# Shaping a minibinder against arsenate reductase ArsC

The target is the arsenate reductase ArsC from a Chloroflexota bacterium: MPSEPAVPNPIRVLFVCTGNSARSIMAETLLRQRGGPAFEAHSAGTDPRGINPLTLRVLAEAGLPAEGLRSKFVAEFLNEPWDYVVTVCDRARNACPVFPGSHASLHWGYEDPAEAVGTKAERLAVFRRVLTQISERIGLFVPVAQRAAAERMAAGHAAAGS

The starting design is an 87-residue minibinder: MIERFRRFAFRPLFSLIDREVDPRYVRDFEKELRRILRRAGRKNRRRPVDISERKVRRAFKAAKNNSEREFVILEFLNELEEFLRRQ

Computed backbone of the complex, before any changes:
Amino acid sequence: MPSEPAVPNPIRVLFVCTGNSARSIMAETLLRQRGGPAFEAHSAGTDPRGINPLTLRVLAEAGLPAEGLRSKFVAEFLNEPWDYVVTVCDRARNACPVFPGSHASLHWGYEDPAEAVGTKAERLAVFRRVLTQISERIGLFVPVAQRAAAERMAAGHAAAGS
Amino acid sequence: MIERFRRFAFRPLFSLIDREVDPRYVRDFEKELRRILRRAGRKNRRRPVDISERKVRRAFKAAKNNSEREFVILEFLNELEEFLRRQ
Repeated sequence: MPSEPAVPNPIRVLFVCTGNSARSIMAETLLRQRGGPAFEAHSAGTDPRGINPLTLRVLAEAGLPAEGLRSKFVAEFLNEPWDYVVTVCDRARNACPVFPGSHASLHWGYEDPAEAVGTKAERLAVFRRVLTQISERIGLFVPVAQRAAAERMAAGHAAAGS
Repeated sequence: MIERFRRFAFRPLFSLIDREVDPRYVRDFEKELRRILRRAGRKNRRRPVDISERKVRRAFKAAKNNSEREFVILEFLNELEEFLRRQ
């Protein structure tokens, strides 16, 4: 039996960074939680390196599910339609392949929490700060993306009726 | 900080935003703008912003609907945050 999506025409968002180990993983999980079934969130890396354990730690602390998360190559997603492709670090912005089709390309630059120095507690605090920054931006993104989807549907109905 | 932004270099853009964008989204936008400027610290607050108000305002005026206008100002926030982070 094929698996069917629970919500028709979800808004498909791909978050891209270099390693797909921290920032893009955080963004995927946050959008899935904040956007619910209206969104289909994924993440990928231009040079995937596995998920950083501190990423998993801060997700758990925030009550965000980590089941099924994995570090993935951006090439896996090139043959799929996207509504948004979002780069979350400067290196990925330059290295991200051109996605075919109609989509919005966005850039949300964040510090790399894996480069933080200090005790484990100090490094974890940087991961928490980055998670908060991404969460705040997701809060602005979700209603804009939902409104854009509603406007596309209204425009499609008008075109079909003429 | 935010008053300087609104009053001087970016006044024409903010006038358009206040008139044409959903007030709830403007409230969320301004909250985030305050956070970005607060995080920038004292040294960055006096730096000339390397973002053209005229270019952003032209993109805002060219937008065809409310979601495009909101994306223009979201992208402005992204550019501002990147500028301040790189300093």

The site on ArsC includes a helix running from Thr132 to Glu151, neighbouring strands bearing Tyr84 and Leu106 to Trp108, and a loop from Gly109 to Glu111. The binder faces it mainly with its helices 2 and 5. Every structure and every change in binding described here comes from a computer prediction, and none is measured. Each candidate is built from and compared with the parent, the best design so far.

## Both ends of helix 5

Q: The binder's Asn66, early in helix 5, grazes the target's Glu151. Its Glu82, late in that helix, forms a salt bridge with the target's Arg93 but lies near the like-charged Asp90. What do N66V and E82P do together?

A: The candidate is predicted to bind worse and has no reliable placement on ArsC. Proline tends to break helices and valine fits them poorly, so either edit could be responsible.

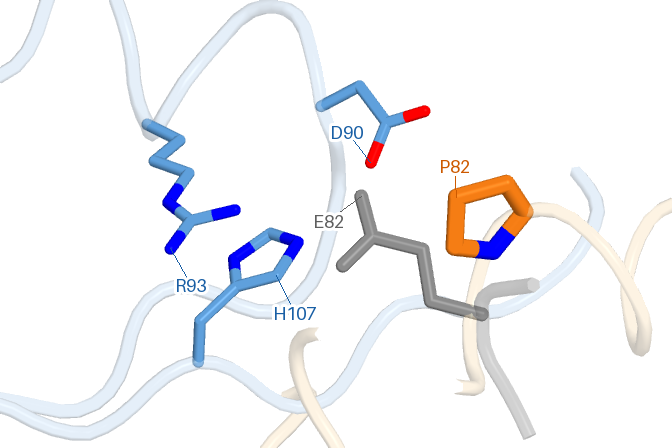
E82P is overlaid on the parent's pose near Asp90, Arg93 and His107, with the old side chain gray, the new one orange and target residues blue. Dashes in these pictures mark polar contacts in a single prediction; a bond that most other predictions lack is treated as absent in the text.

Q: Asn65, in the binder's loop before helix 5, rests against the target's Glu151. How does N65R fare?

A: It comes out behind in the prediction, with its position on the target uncertain. Arginine might seem a natural partner for glutamate, but this loop may depend on asparagine's compact shape or backbone preferences.

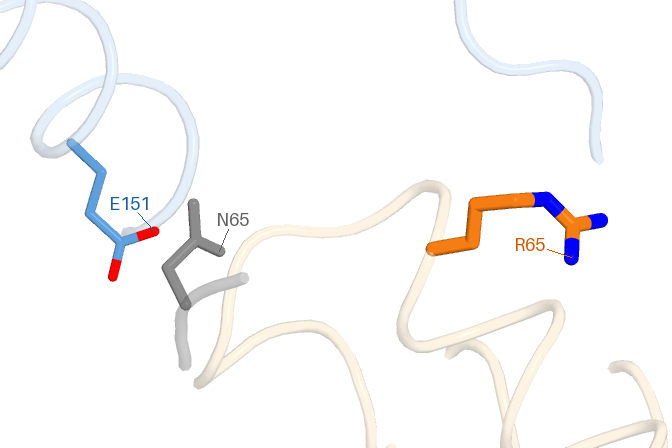
N65R is overlaid on the parent's pose beside the target's Glu151.

Q: The binder's Glu82 still sits between attraction to Arg93 and repulsion from Asp90 on the target. What happens with E82M?

A: Predicted binding is about the same, so the parent stays. Met82 lies against the target's His107 and Gly109. The binder's Arg85 gives up its salt bridge to Asp90 and trades packing on Gly109 for a hydrogen bond to that residue's backbone. The gains and losses seem to cancel.

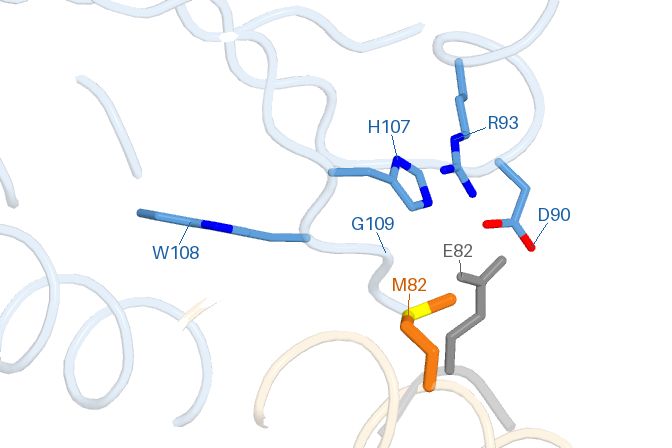
E82M is shown with the target's Asp90, Arg93, His107 and Gly109.

Q: Next door, the binder's Glu81 makes a salt bridge with the target's Arg137. What does E81Y do?

A: The prediction puts this candidate behind and gives it no dependable pose. Tyrosine carries no negative charge, so losing the pairing with Arg137 is a likely cause.

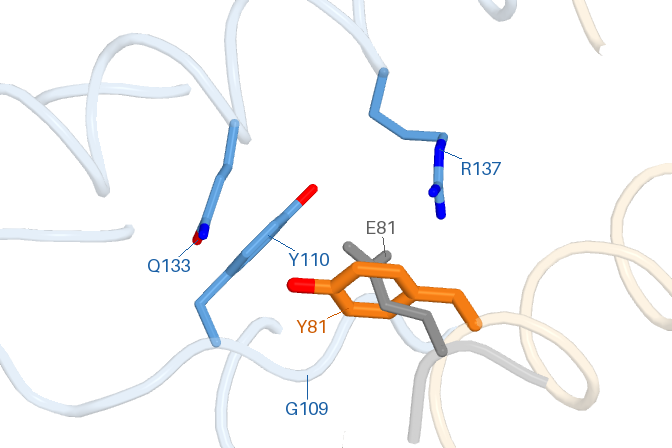
E81Y is overlaid on the parent's pose near the target's Tyr110, Gln133 and Arg137.

## The middle of helix 5 and its neighbours

Q: The binder's Leu74, midway along helix 5, leans on the target's Leu140. Does L74I make a difference?

A: This candidate is predicted to bind far better and becomes the parent. Ile74 touches both Leu140 and Trp108, linking the target's helix and strand. Elsewhere, the binder's Phe29 replaces Tyr25 against Leu140, while the Asn78 hydrogen bond to Arg137 and the Glu82 salt bridge to Arg93 disappear. Isoleucine branches closer to the backbone than leucine, which probably suits this hydrophobic surface.

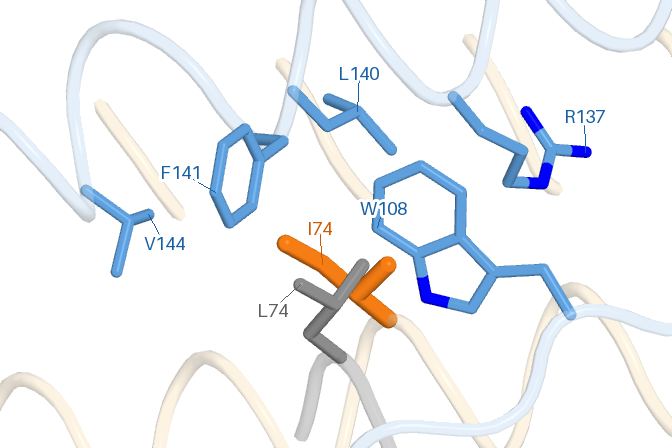
L74I is shown among the target's Trp108, Leu140, Phe141 and Val144.

Q: The binder's Ile36, in helix 2, only brushes the target's Arg137. Its Asn78, in helix 5, now touches Trp108 and Arg137 and hydrogen-bonds to the backbone of Gly109. What comes of I36W with N78S?

A: The pair is predicted to bind far worse, and no convincing complex emerges. Tryptophan may crowd the interface, or serine may weaken the helix, but the two effects cannot be separated.

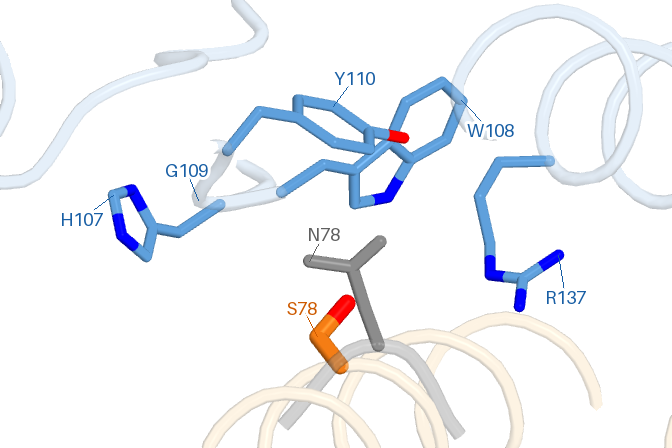
N78S is overlaid on the parent's pose near the target's Trp108, Gly109 and Arg137.

Q: The binder's Glu81 now touches the target's Gln133 and pairs with Arg137, though it is also close to the like-charged Glu136. How does E81R compare?

A: It falls far behind in the prediction, with no settled pose. Arginine could favor Glu136, but it would repel Arg137. Both replacements at position 81 remove the acid, suggesting that the salt bridge matters more than the nearby repulsion.

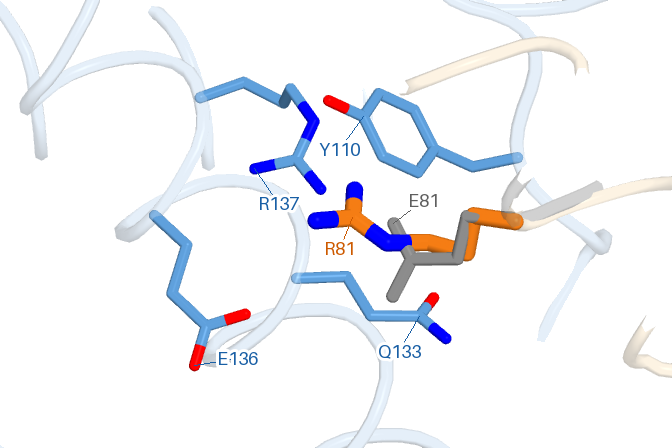
E81R is overlaid on the parent's pose near the target's Gln133, Glu136 and Arg137.

Q: Glu75, in the binder's helix 5, lies against the target's Leu106 and hydrogen-bonds to the backbone of His107. What about E75F?

A: The candidate is predicted to bind far worse and cannot be placed with confidence. A phenylalanine side chain cannot supply that hydrogen bond, and the target's strand probably needs a polar partner here.

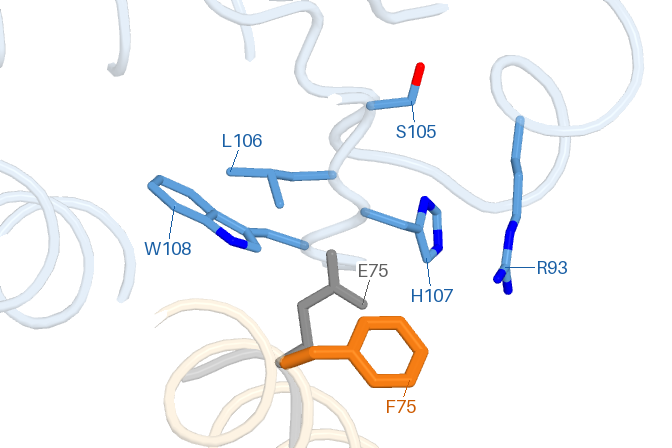
E75F is overlaid on the parent's pose beside the target's Leu106, His107 and Trp108.

## Facing Glu136, Arg137 and Leu140

Q: Arg39, in the binder's helix 2, forms a salt bridge with the target's Glu136. What follows from R39L?

A: This edit comes out behind in the prediction. Leu39 makes no consistent contact with ArsC, presumably because it lacks both the reach and the charge to engage Glu136.

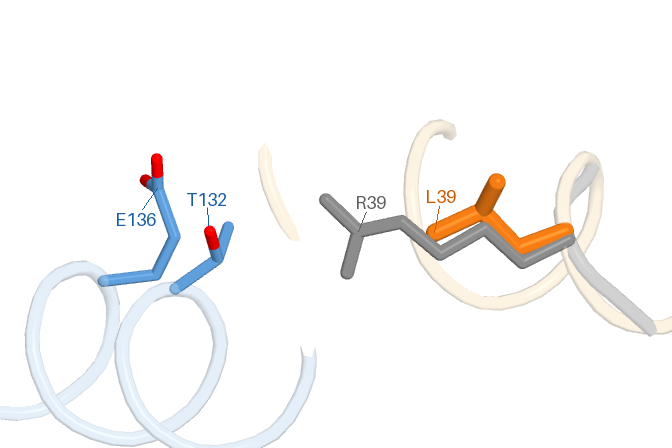
R39L is shown with the target's Thr132 and Glu136.

Q: The binder's Leu77, in helix 5, makes only glancing contact with the target's Arg137 and Leu140. How does L77I do?

A: It is predicted to bind far worse. Ile77 skims the same residues, while the binder's Tyr25 shifts from the target's Pro143 to Leu140 and Phe29 leaves Leu140. These contacts do not explain so large a drop. The swap that helps at position 74 may disturb the binder's own packing here.

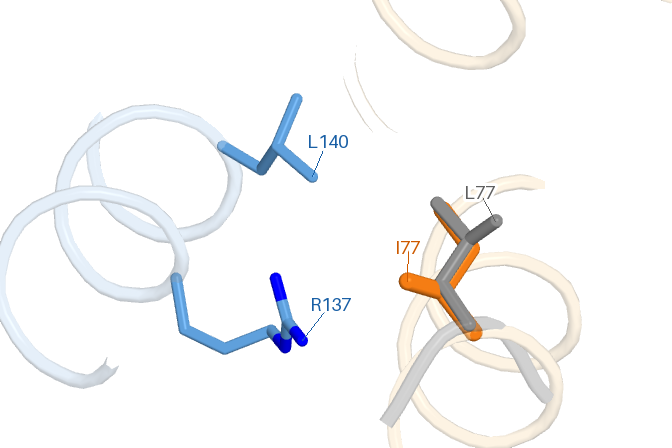
L77I is shown beside the target's Arg137 and Leu140.

Q: Glu32, in the binder's helix 2, touches the target's Leu140 and forms a salt bridge with Arg137, close to the like-charged Glu136. What is the effect of E32F?

A: The prediction leaves it far behind, without a trustworthy pose. A ring might suit Leu140, but it probably fits badly beside charged neighbours that need polar partners.

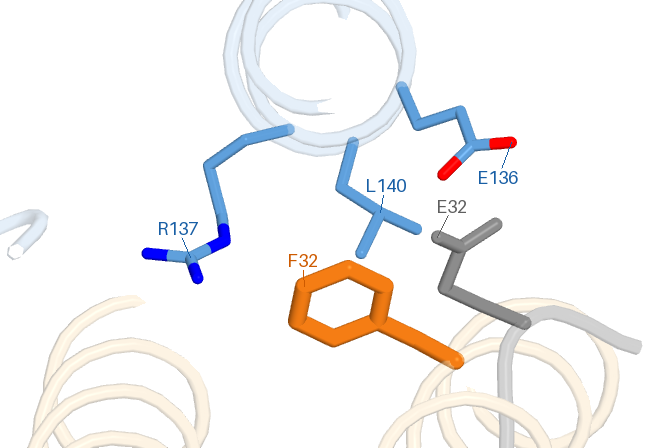
E32F is shown with the target's Glu136, Arg137 and Leu140.

## Around Trp108 and the polar margins

Q: The binder's Asn78 touches the target's Trp108 and Arg137 and hydrogen-bonds to the Gly109 backbone. What does N78A do?

A: It is predicted to bind better and becomes the parent. Ala78 keeps only the contact with Trp108. The binder's Glu75 gains a hydrogen bond to Trp108, Arg85 meets Tyr110, and Glu32 no longer has its charge close to Glu136. Tyr25 moves from Pro143 to Leu140, which Phe29 leaves. A small, nonpolar, helix-favoring residue may let helix 5 settle more comfortably. Serine is also small but lacks the other two qualities, and its earlier result is entangled with I36W.

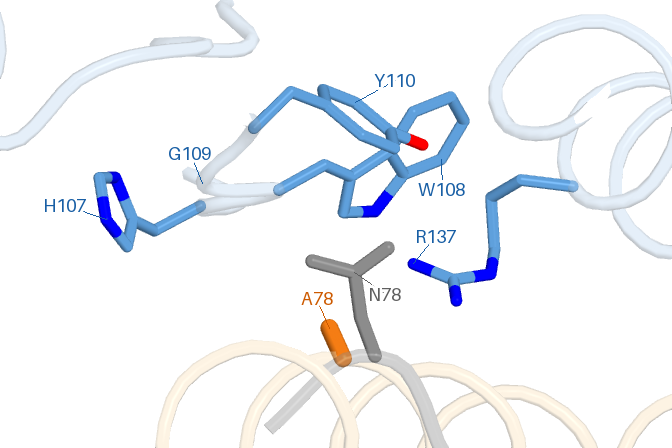
N78A is shown with the target's Trp108, Gly109 and Arg137.

Q: The binder's loop residue Asn65 still rests on the target's Glu151. How does N65L turn out?

A: The candidate comes out far behind in the prediction, and its pose is unresolved. With both a charged and a hydrophobic replacement losing, the loop seems to prefer asparagine's small, neutral, polar side chain.

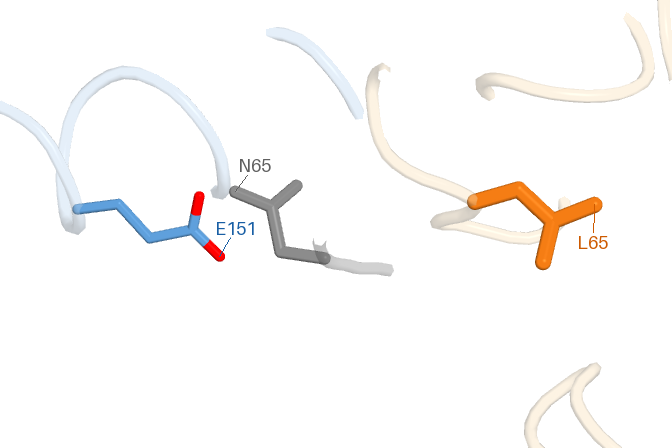
N65L is overlaid on the parent's pose beside the target's Glu151.

Q: The binder's Glu32 touches the target's Glu136, Arg137 and Leu140, keeping its salt bridge to Arg137. Its Asn66 has no regular contact with ArsC. What do E32Q and N66M do together?

A: They come out ahead in the prediction, and both pass into the new parent. Gln32 hydrogen-bonds to Arg137 and the backbone of Glu136, and lies against Glu136 and Leu140. Met66 just reaches Glu151. A neutral amide may suit a spot between opposite charges, and methionine may steady helix 5, but neither edit can be credited alone.

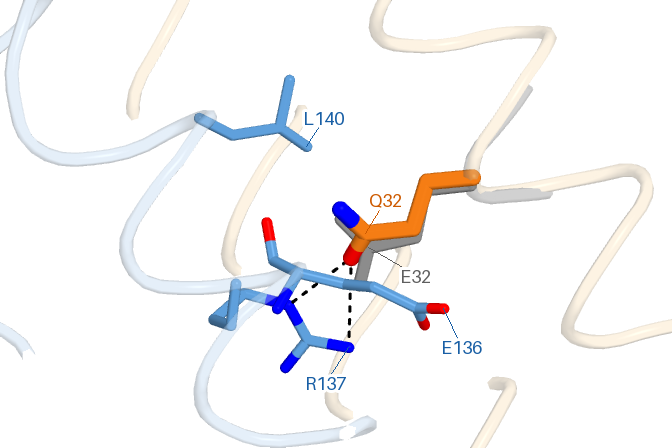
E32Q is shown with the target's Glu136, Arg137 and Leu140.

## The patch around Val144

Q: The binder's Arg57, in helix 4, makes no lasting contact with ArsC. Its Phe71, in helix 5, nestles among the target's Tyr84, Leu106, Phe141, Val144 and Ala145. What happens with R57M and F71L?

A: The prediction is about level, and the parent is kept. Met57 also stays off the target. Leu71 retains Leu106, Phe141 and Val144 but loses Tyr84 and Ala145, while the binder's Ile74 gains Phe141 and Ser67 gains Arg147. Those new contacts may offset the smaller side chain, though R57M's share is unknown.

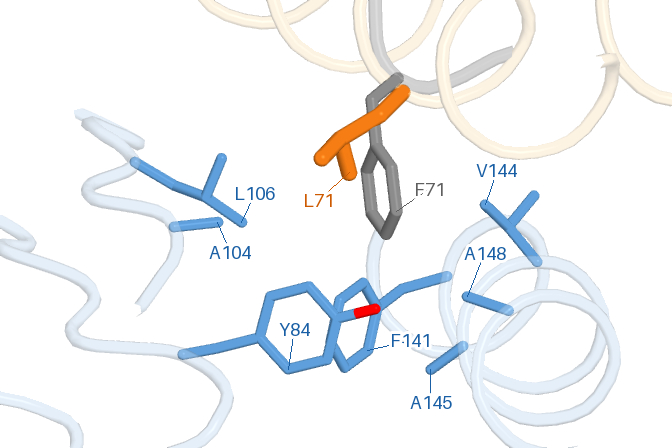
F71L is shown among the target's Tyr84, Leu106, Phe141, Val144 and Ala145.

Q: Tyr25, in the binder's helix 2, covers the target's Leu140 and Val144. What does Y25F change?

A: Predicted binding is essentially unchanged, so the parent stays. Phe25 covers the same residues, suggesting that the hydroxyl contributes little.

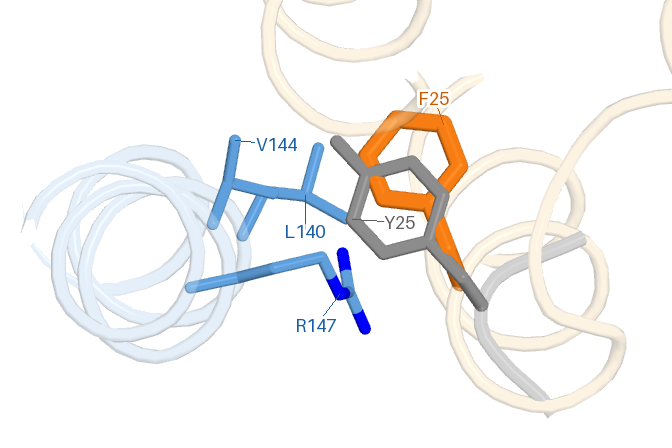
Y25F is shown with the target's Leu140, Val144 and Arg147.

## What ArsC asks of a binder

The best design carries E32Q, N66M, L74I and N78A. It has a confidently modelled interface and is predicted to bind far better than the start.

Its sequence is: MIERFRRFAFRPLFSLIDREVDPRYVRDFEKQLRRILRRAGRKNRRRPVDISERKVRRAFKAAKNMSEREFVIIEFLAELEEFLRRQ

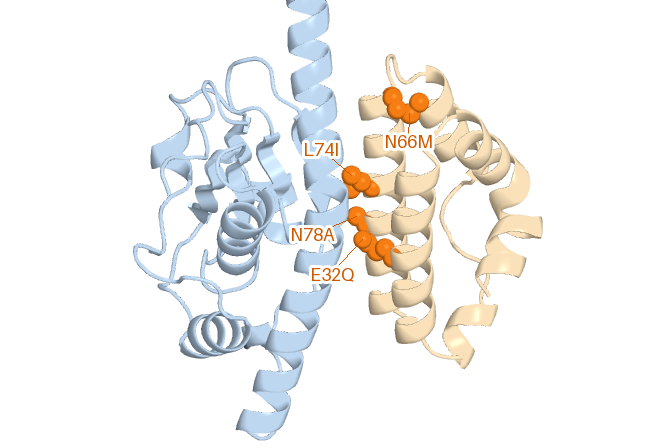
The final complex shows ArsC in pale blue and the binder in pale orange, with side chains that differ from the start as orange spheres.

The predictions favor a hydrophobic centre between the target's helix and strands. On the binder, that means isoleucine at 74 against Trp108, Leu140 and Val144, and alanine at 78 against Trp108. Phenylalanine or possibly leucine serves at 71, and either tyrosine or phenylalanine at 25.

Around that centre, they favor well-matched polar partners. The binder's Glu81 pairs with the target's Arg137, Arg35 and Arg39 pair with Glu136, and Glu75 hydrogen-bonds to Trp108 and the His107 backbone. Position 32 does well with a polar side chain, here glutamine alongside Met66. The binder's Glu70 to Arg147, Ser67 to Glu151 and Arg86 to Asp90 contacts complete the rim, though no candidate edits them. Position 82 accepts glutamate or methionine.

The predictions argue against aromatic rings at binder positions 32, 75 and 81, a positive charge at 81, and leucine at 39. They also favor keeping Asn65 and Leu77, where the modest contacts with ArsC give little warning of the predicted cost of an edit.